# Designing a minibinder for a Variovorax DUF2384 protein

The binder covers a patch built around one helix of the target, a DUF2384 domain-containing protein from Variovorax. This helix offers a largely hydrophobic face, with charged residues and a short strand nearby. The binder is an 86-residue helical miniprotein. None of its versions has been made or assayed, and all structures and binding effects here are computed.

Target sequence: MNKDAVVDPLDQRFNALLCGYRPTGGLARDSEIAARVAARNPGGFAWLARRIAHRELLFFTWREVLWFPVFQFERSDMSQRRGVACVVAELAGWTEDWERADWFLRPQRELGHRAPIALIDSQPQRIVEVARMERYLHNV

Starting binder: MLSEEELERLFDELADALANDPSFLRGLVKIFKDPELLRLLKPEFEKNFDKMERIMRETKDPEERRKKFKKVFGKMIEEIKKKRKK

Co-folded model of the target and the binder:
Amino acid sequence: MNKDAVVDPLDQRFNALLCGYRPTGGLARDSEIAARVAARNPGGFAWLARRIAHRELLFFTWREVLWFPVFQFERSDMSQRRGVACVVAELAGWTEDWERADWFLRPQRELGHRAPIALIDSQPQRIVEVARMERYLHNV
Amino acid sequence: MLSEEELERLFDELADALANDPSFLRGLVKIFKDPELLRLLKPEFEKNFDKMERIMRETKDPEERRKKFKKVFGKMIEEIKKKRKK
Repeated sequence: MNKDAVVDPLDQRFNALLCGYRPTGGLARDSEIAARVAARNPGGFAWLARRIAHRELLFFTWREVLWFPVFQFERSDMSQRRGVACVVAELAGWTEDWERADWFLRPQRELGHRAPIALIDSQPQRIVEVARMERYLHNV
Repeated sequence: MLSEEELERLFDELADALANDPSFLRGLVKIFKDPELLRLLKPEFEKNFDKMERIMRETKDPEERRKKFKKVFGKMIEEIKKKRKK
């Protein structure tokens, strides 16, 4: 028997994301997001499906469940914050889903060592430009 | 997974998920994760998203949903088959 706790690396990544997103509303599982969208979003199911097809939703897969950072949604109507969609679209072609979730929590030198999630409401265009720069530099 | 049989099986699985399980999101993500499937299927999904939303809003019985989604997906598969023959 292993006397030291052996933590699955993915469990460690999930716990890190869970902790990182807690101050901004946490993570919600796919079934909960689907229910909230059905109840509150005028476009309902189709709105959600379109965002997925356009690579505009922020989520990652853990243990066969899609997990959504809640901050990306307006509580009243479950619309998505525009800056988030643009960032996700810029990153989605060349990053993994876990990397995109981490990206919003990662302090950036270009943002005065603040994480993008802290500035997404006040300076969404600035956050989009950082994502574009990273995509551009990835091509080199 | 570009054969006609594989497409039909994929859409049957998606229809079952939408009819019997509100977690259809997992099925869509699975399809759109594959770049070739995304390129092939996205135009047909775009044409049909409003119809799919109407089915979800207006049809609550899982068996009726499954039947209606299978009809929509059947038309999408036929459009894909037409494009492949060209």

At the start, the binder's second and third helices lie against target Phe45, Ala49, Ile52 and Ala53, flanked by salt bridges to target Asp30 and Arg50. Each variant is compared with its parent, the best design up to that point.

1. Would the Glu53→Trp variant be a stronger or a weaker candidate for binding the target? Much weaker, the prediction says. Binder Glu53, in the third helix, only grazes target Gly43, Phe45 and Ala46, and with tryptophan there the binder cannot be placed reliably. A bulky ring may not fit where the target helix begins.

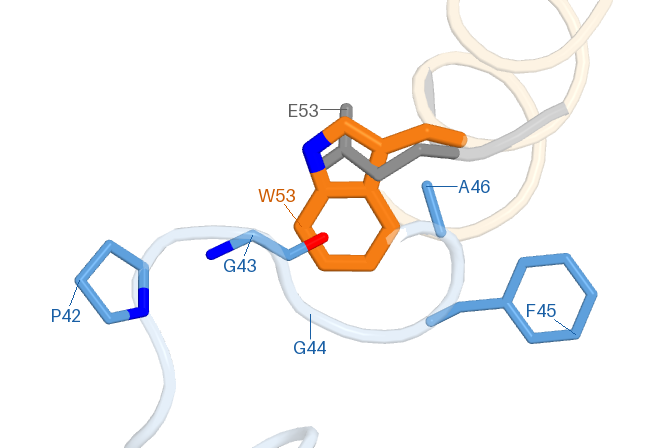
Glu53→Trp laid onto the parent's pose near target Gly43, Phe45 and Ala46, with the old side chain gray, the new one orange and target residues blue. In every panel, a dashed line is a polar contact in that particular model; the discussion ignores those that don't recur across predictions.

2. Suppose Phe49→Gln were introduced into the binder. What would happen to its binding? It is predicted to weaken. Binder Phe49, in the third helix, rests on target Ala49, Arg50 and Ala53, whereas the variant finds no convincing position. Small alanines leave room for a flat ring, and polar glutamine probably covers them poorly.

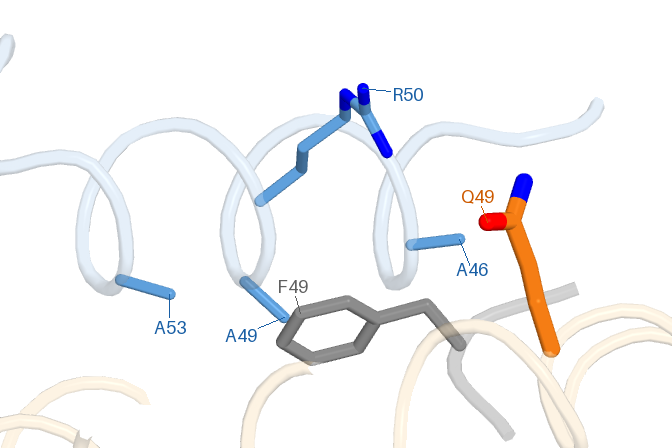
Phe49→Gln beside target Ala46, Ala49, Arg50 and Ala53.

3. What happens to binding if we go with Lys85→Ala? Nothing really; predicted binding is roughly unchanged, and the edit is not kept. Neither side chain at this fourth-helix position makes lasting contact with the target, so there seems little to gain or lose.

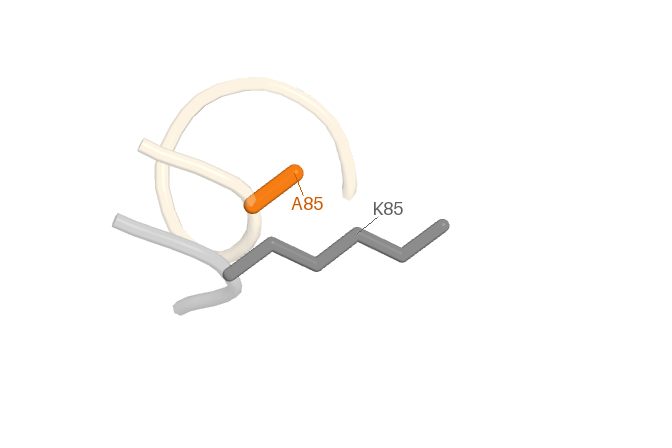
Lys85→Ala, with no target residue near enough to draw.

4. Would the Glu53→Leu variant bind the target less well than the parent? Yes, less well, as modelled. Leucine packs against target Ala46, which glutamate only brushes, but the binder shifts. Despite new contacts elsewhere, binder Phe32 leaves target Ile52 and binder Leu25 leaves target Asp30. Taken with tryptophan, this suggests that hydrophobic bulk does not suit the position.

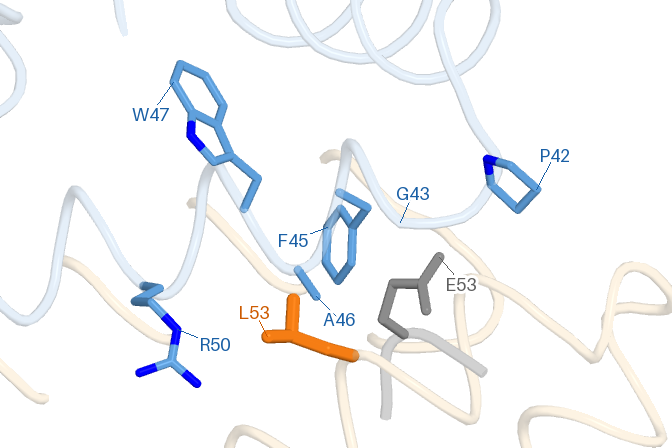
Glu53→Leu beside target Gly43, Phe45, Ala46 and Arg50.

5. Would Met52→Arg strengthen how the binder grips the target? No, it weakens the predicted grip. Both side chains reach from the third helix to target Phe45, but arginine brings a charge to a hydrophobic contact, which may be costly. Binder Phe32 also loses target Ile52.

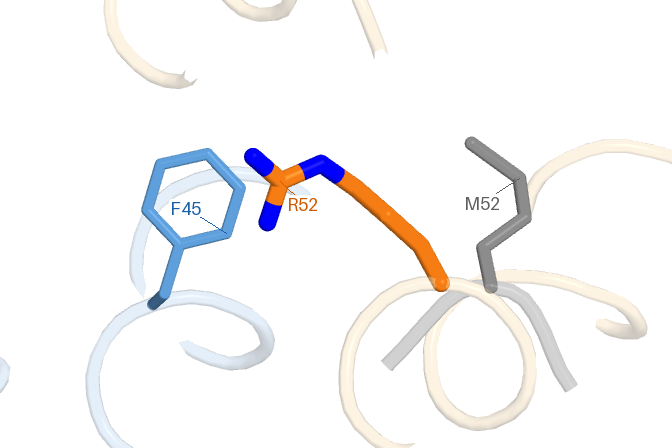
Met52→Arg beside target Phe45, with the parent laid onto the new pose.

6. Relative to the parent, is the Leu25→Thr variant a tighter or a looser binder? Tighter, by prediction, and it becomes the parent. Binder Leu25, in the second helix, touches target Asp30, Leu48, Ile52 and Phe68, of which threonine keeps Leu48 and Ile52. The smaller residue may let its neighbours settle: binder Ser23 now meets target Asp30, binder Phe24 meets target Ala49, and binder Arg26 meets target Val65, although binder Met52 leaves target Phe45.

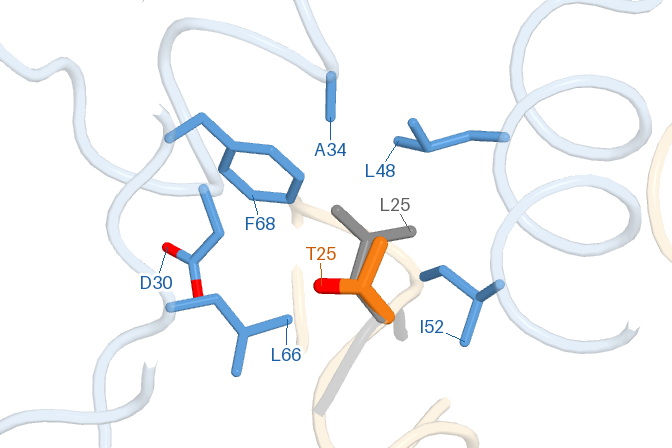
Leu25→Thr among target Asp30, Leu48, Ile52 and Phe68.

7. Would the Pro22→Trp variant be a stronger or a weaker candidate? Weaker, it seems from the computation. Binder Pro22, in the loop before the second helix, skims target Ser31, Ala34 and Phe45, while tryptophan finds no stable partner. The salt bridge from binder Arg26 to target Asp30 also disappears, perhaps because rigid proline helps hold this region in shape.

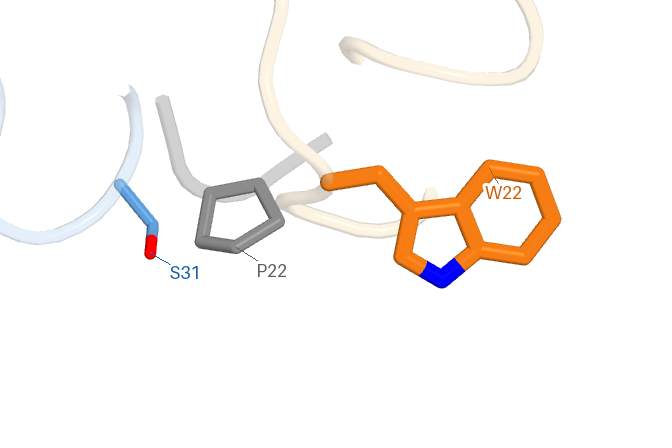
Pro22→Trp near target Ser31.

8. Suppose Phe24→Glu were introduced. How would binding respond? It would be expected to weaken. Binder Phe24, in the same loop, lies against target Phe45 and Ala49, while glutamate hardly reaches the former. The binder moves, and its Thr25 trades target Leu48 and Ile52 for target Asp30. A carboxylate is probably a poor match for this nonpolar patch.

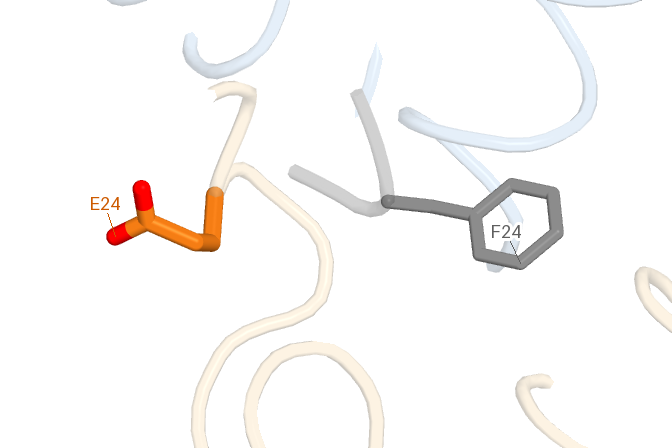
Phe24→Glu with the parent laid onto the new pose and no target residue close enough to draw.

9. What happens to binding if we go with Phe24→Val? Predicted binding gets weaker. Valine keeps contact with target Phe45 but misses target Ala49, and binder Ser23 and Arg26 lose their packing against target Asp30 and Val65, respectively. Hydrophobic character alone seems insufficient, and the ring's reach probably matters too.

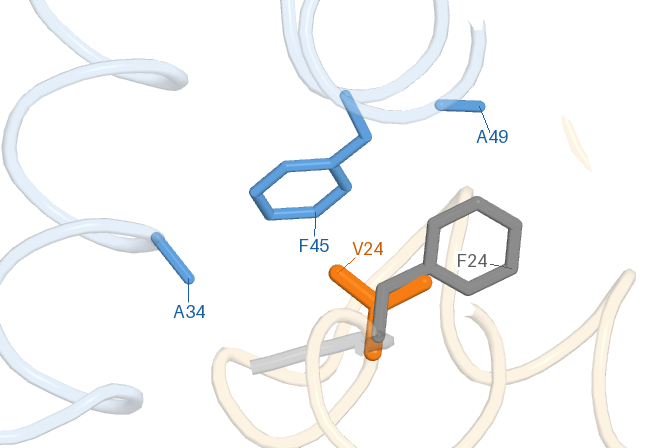
Phe24→Val beside target Ala34, Phe45 and Ala49.

10. Would the Arg26→Lys variant bind less well than the parent? Yes, far less well in the prediction. Binder Arg26, in the second helix, forms a salt bridge with target Asp30 and leans on target Val65, though it sits near the like charge of target Arg29. Lysine touches target Glu64 instead, and binder Val29 loses target Ile52. Keeping the charge does not keep the salt bridge here, which plausibly contributes to the drop.

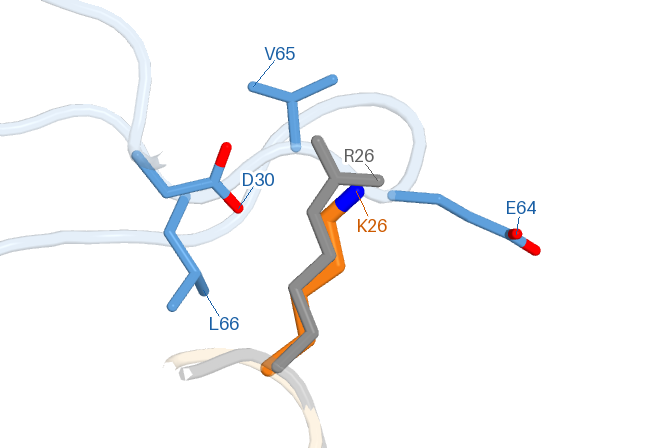
Arg26→Lys among target Asp30, Glu64, Val65 and Leu66.

11. Would Val29→Ile strengthen the binder's grip? No, the modelled grip weakens greatly. Both residues reach from the second helix to target Ile52, Phe59 and Leu66, so their own contacts do not explain it. The extra carbon may overfill a snug site, since binder Leu28 loses target Ala49 and binder Leu38 loses target Arg55.

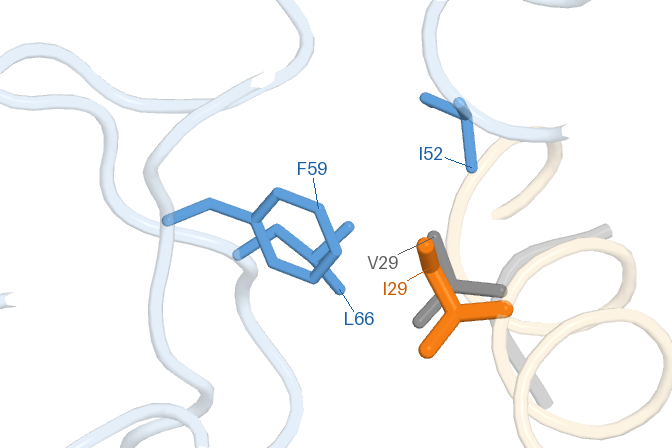
Val29→Ile against target Ile52, Phe59 and Leu66.

12. Relative to the parent, which now carries Thr25, is the Phe49→Gln variant a tighter or a looser binder? Far looser, as computed. The parent's ring still covers target Ala49, Arg50 and Ala53, and glutamine again leaves the binder's placement uncertain. A decline from both parents supports the inference that this ring is an anchor.

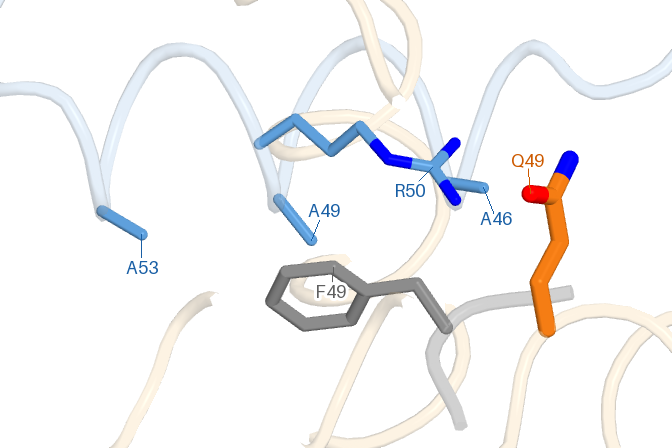
Phe49→Gln laid onto the parent's pose beside target Ala46, Ala49, Arg50 and Ala53.

13. Would the Pro22→Ile variant be a stronger or a weaker candidate? Much weaker, by prediction. Isoleucine presses against target Asp30 and Ser31, where proline's contacts are light. However, binder Ser23 loses target Asp30 and binder Phe24 loses target Ala49. As with tryptophan, replacing proline appears to disturb its neighbours.

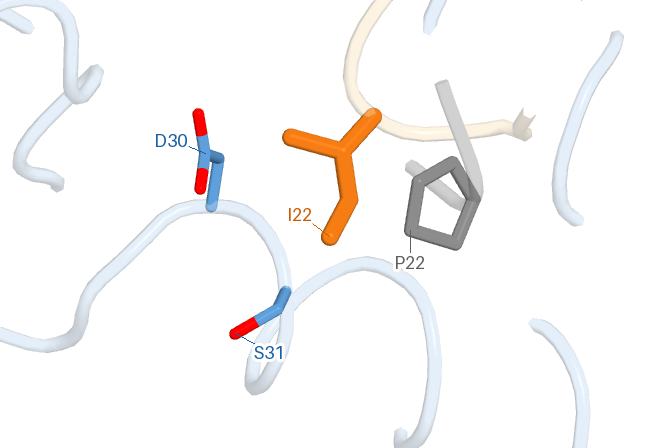
Pro22→Ile beside target Asp30 and Ser31, with the parent laid onto the new pose.

14. Suppose Glu46→Lys were introduced. What would happen to binding? It is predicted to weaken sharply. Binder Glu46, in the third helix, forms a salt bridge with target Arg50 and a hydrogen bond with target His54. The variant has no trustworthy pose, but reversing the charge presumably turns attraction to that arginine into repulsion.

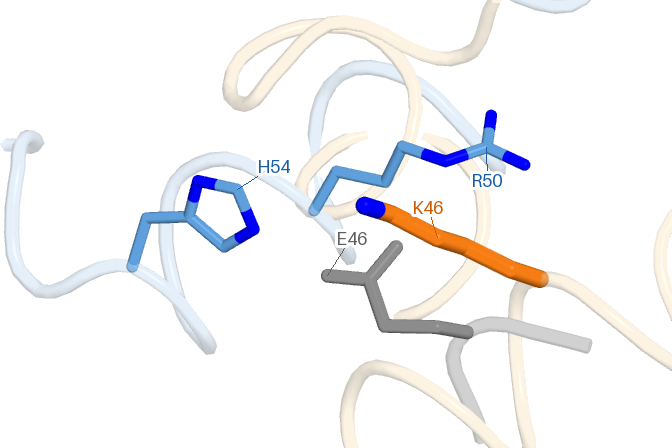
Glu46→Lys laid onto the parent's pose beside target Arg50 and His54.

15. What happens if we go with Arg57→Asn? Computed binding gets weaker. Binder Arg57, in the third helix, just reaches target Gly43, and asparagine just reaches target Pro42. Elsewhere, binder Ser23 loses target Asp30 while some hydrophobic contacts appear. These changes offer no clear explanation.

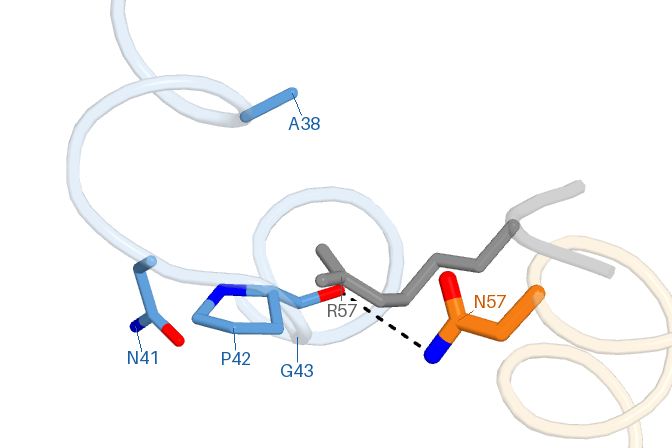
Arg57→Asn near target Asn41, Pro42 and Gly43.

16. Would the Glu53→Asp variant bind less well than the parent? No, it is predicted to bind far better, and it is carried forward. In the Thr25 parent, binder Glu53 sits against target Gly43, Phe45 and Ala46 and hydrogen bonds to the backbone of target Phe45 and Ala46. Aspartate keeps all this and adds a bond to the backbone of target Gly44. The first turn of a helix exposes backbone NH groups, and the shorter acid probably caps them more neatly, a job neither leucine nor tryptophan can do. Binder Phe49 also gains target Ala46, and binder Arg57 gains target Phe45.

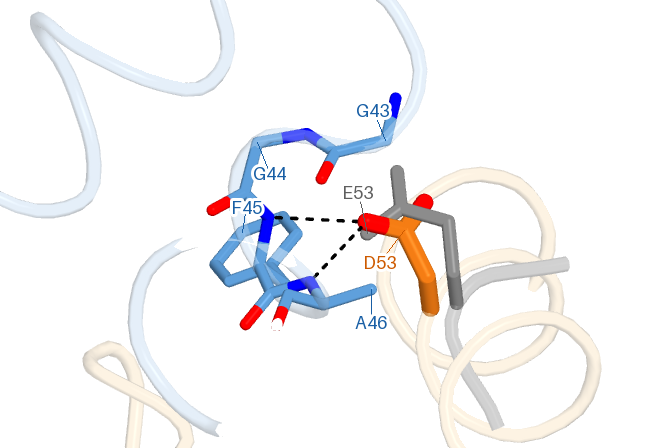
Glu53→Asp beside target Gly43, Gly44, Phe45 and Ala46.

17. Would Lys33→Ser strengthen the grip? No, predicted binding stays roughly where it is, and the parent stands. Binder Lys33, in the second helix, has no consistent partner on the target, and serine only brushes target Arg55. A salt bridge from binder Lys30 to target Glu64 is lost at little apparent cost.

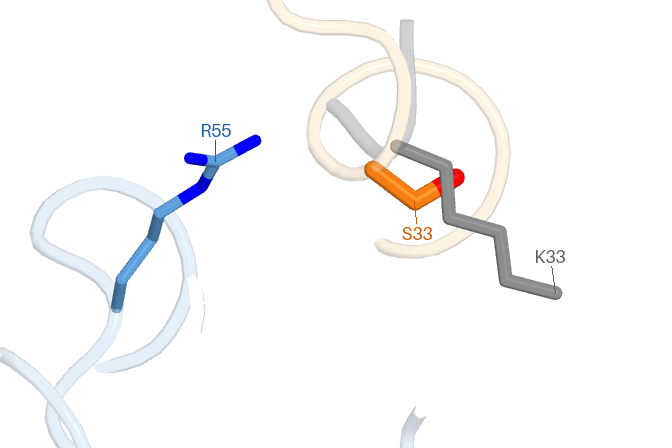
Lys33→Ser near target Arg55.

18. Relative to the parent, which now carries Asp53, is the Arg26→Lys variant a tighter or a looser binder? Neither; predicted affinity is about the same, and arginine stays. Lysine gives up arginine's hydrogen bond to the target Glu64 backbone and its packing against target Val65 and Leu66. It rests against target Glu64 and this time keeps the salt bridge to target Asp30, which may be why the same edit fares differently in this parent.

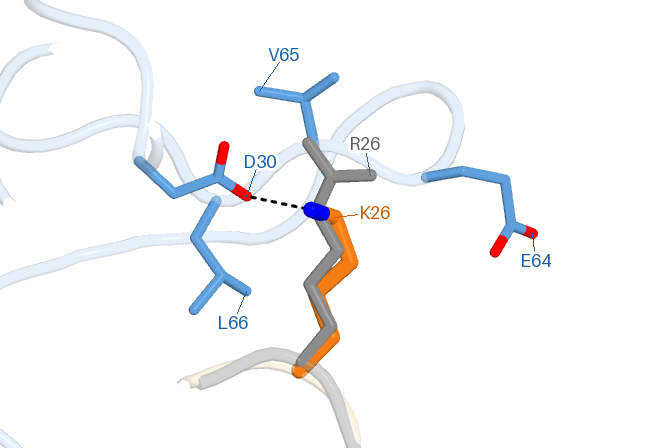
Arg26→Lys beside target Asp30, Glu64, Val65 and Leu66.

The best design carries Leu25→Thr and Glu53→Asp. It is predicted to bind far better than the starting binder, and its interface is modelled with confidence.

Final binder: MLSEEELERLFDELADALANDPSFTRGLVKIFKDPELLRLLKPEFEKNFDKMDRIMRETKDPEERRKKFKKVFGKMIEEIKKKRKK

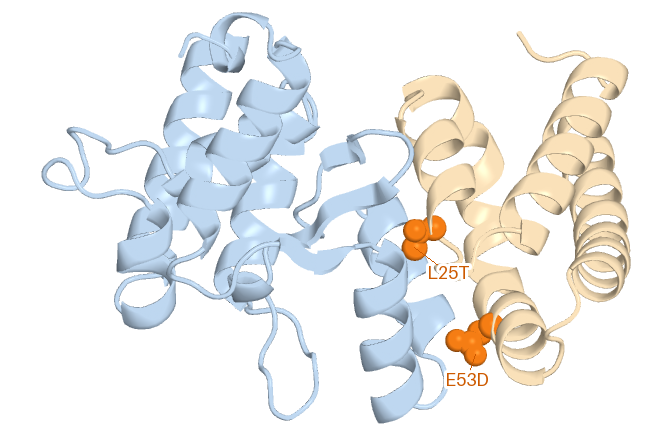
The whole final complex, with the target pale blue, the binder pale orange and binder Thr25 and Asp53 as orange spheres.

What does this target want from a binder? The predictions favor a closely fitted hydrophobic centre, with binder Phe24 against target Phe45 and Ala49, and binder Phe49 across the alanines of the target helix. Size seems to matter around target Ile52, where threonine is preferred to leucine at binder position 25, and valine to isoleucine at position 29. They also favor keeping binder Pro22, Met52 and Arg57 over the replacements tried.

Around that centre, the predictions favor well-placed polar groups: a short acid at binder position 53 to meet the start of the target helix, an acid at binder position 46 facing target Arg50 and His54, and a positive residue at binder position 26 that reaches target Asp30, most dependably arginine. They argue against hydrophobic bulk at binder position 53, a positive charge at position 46, and smaller or polar replacements for binder Phe24 and Phe49.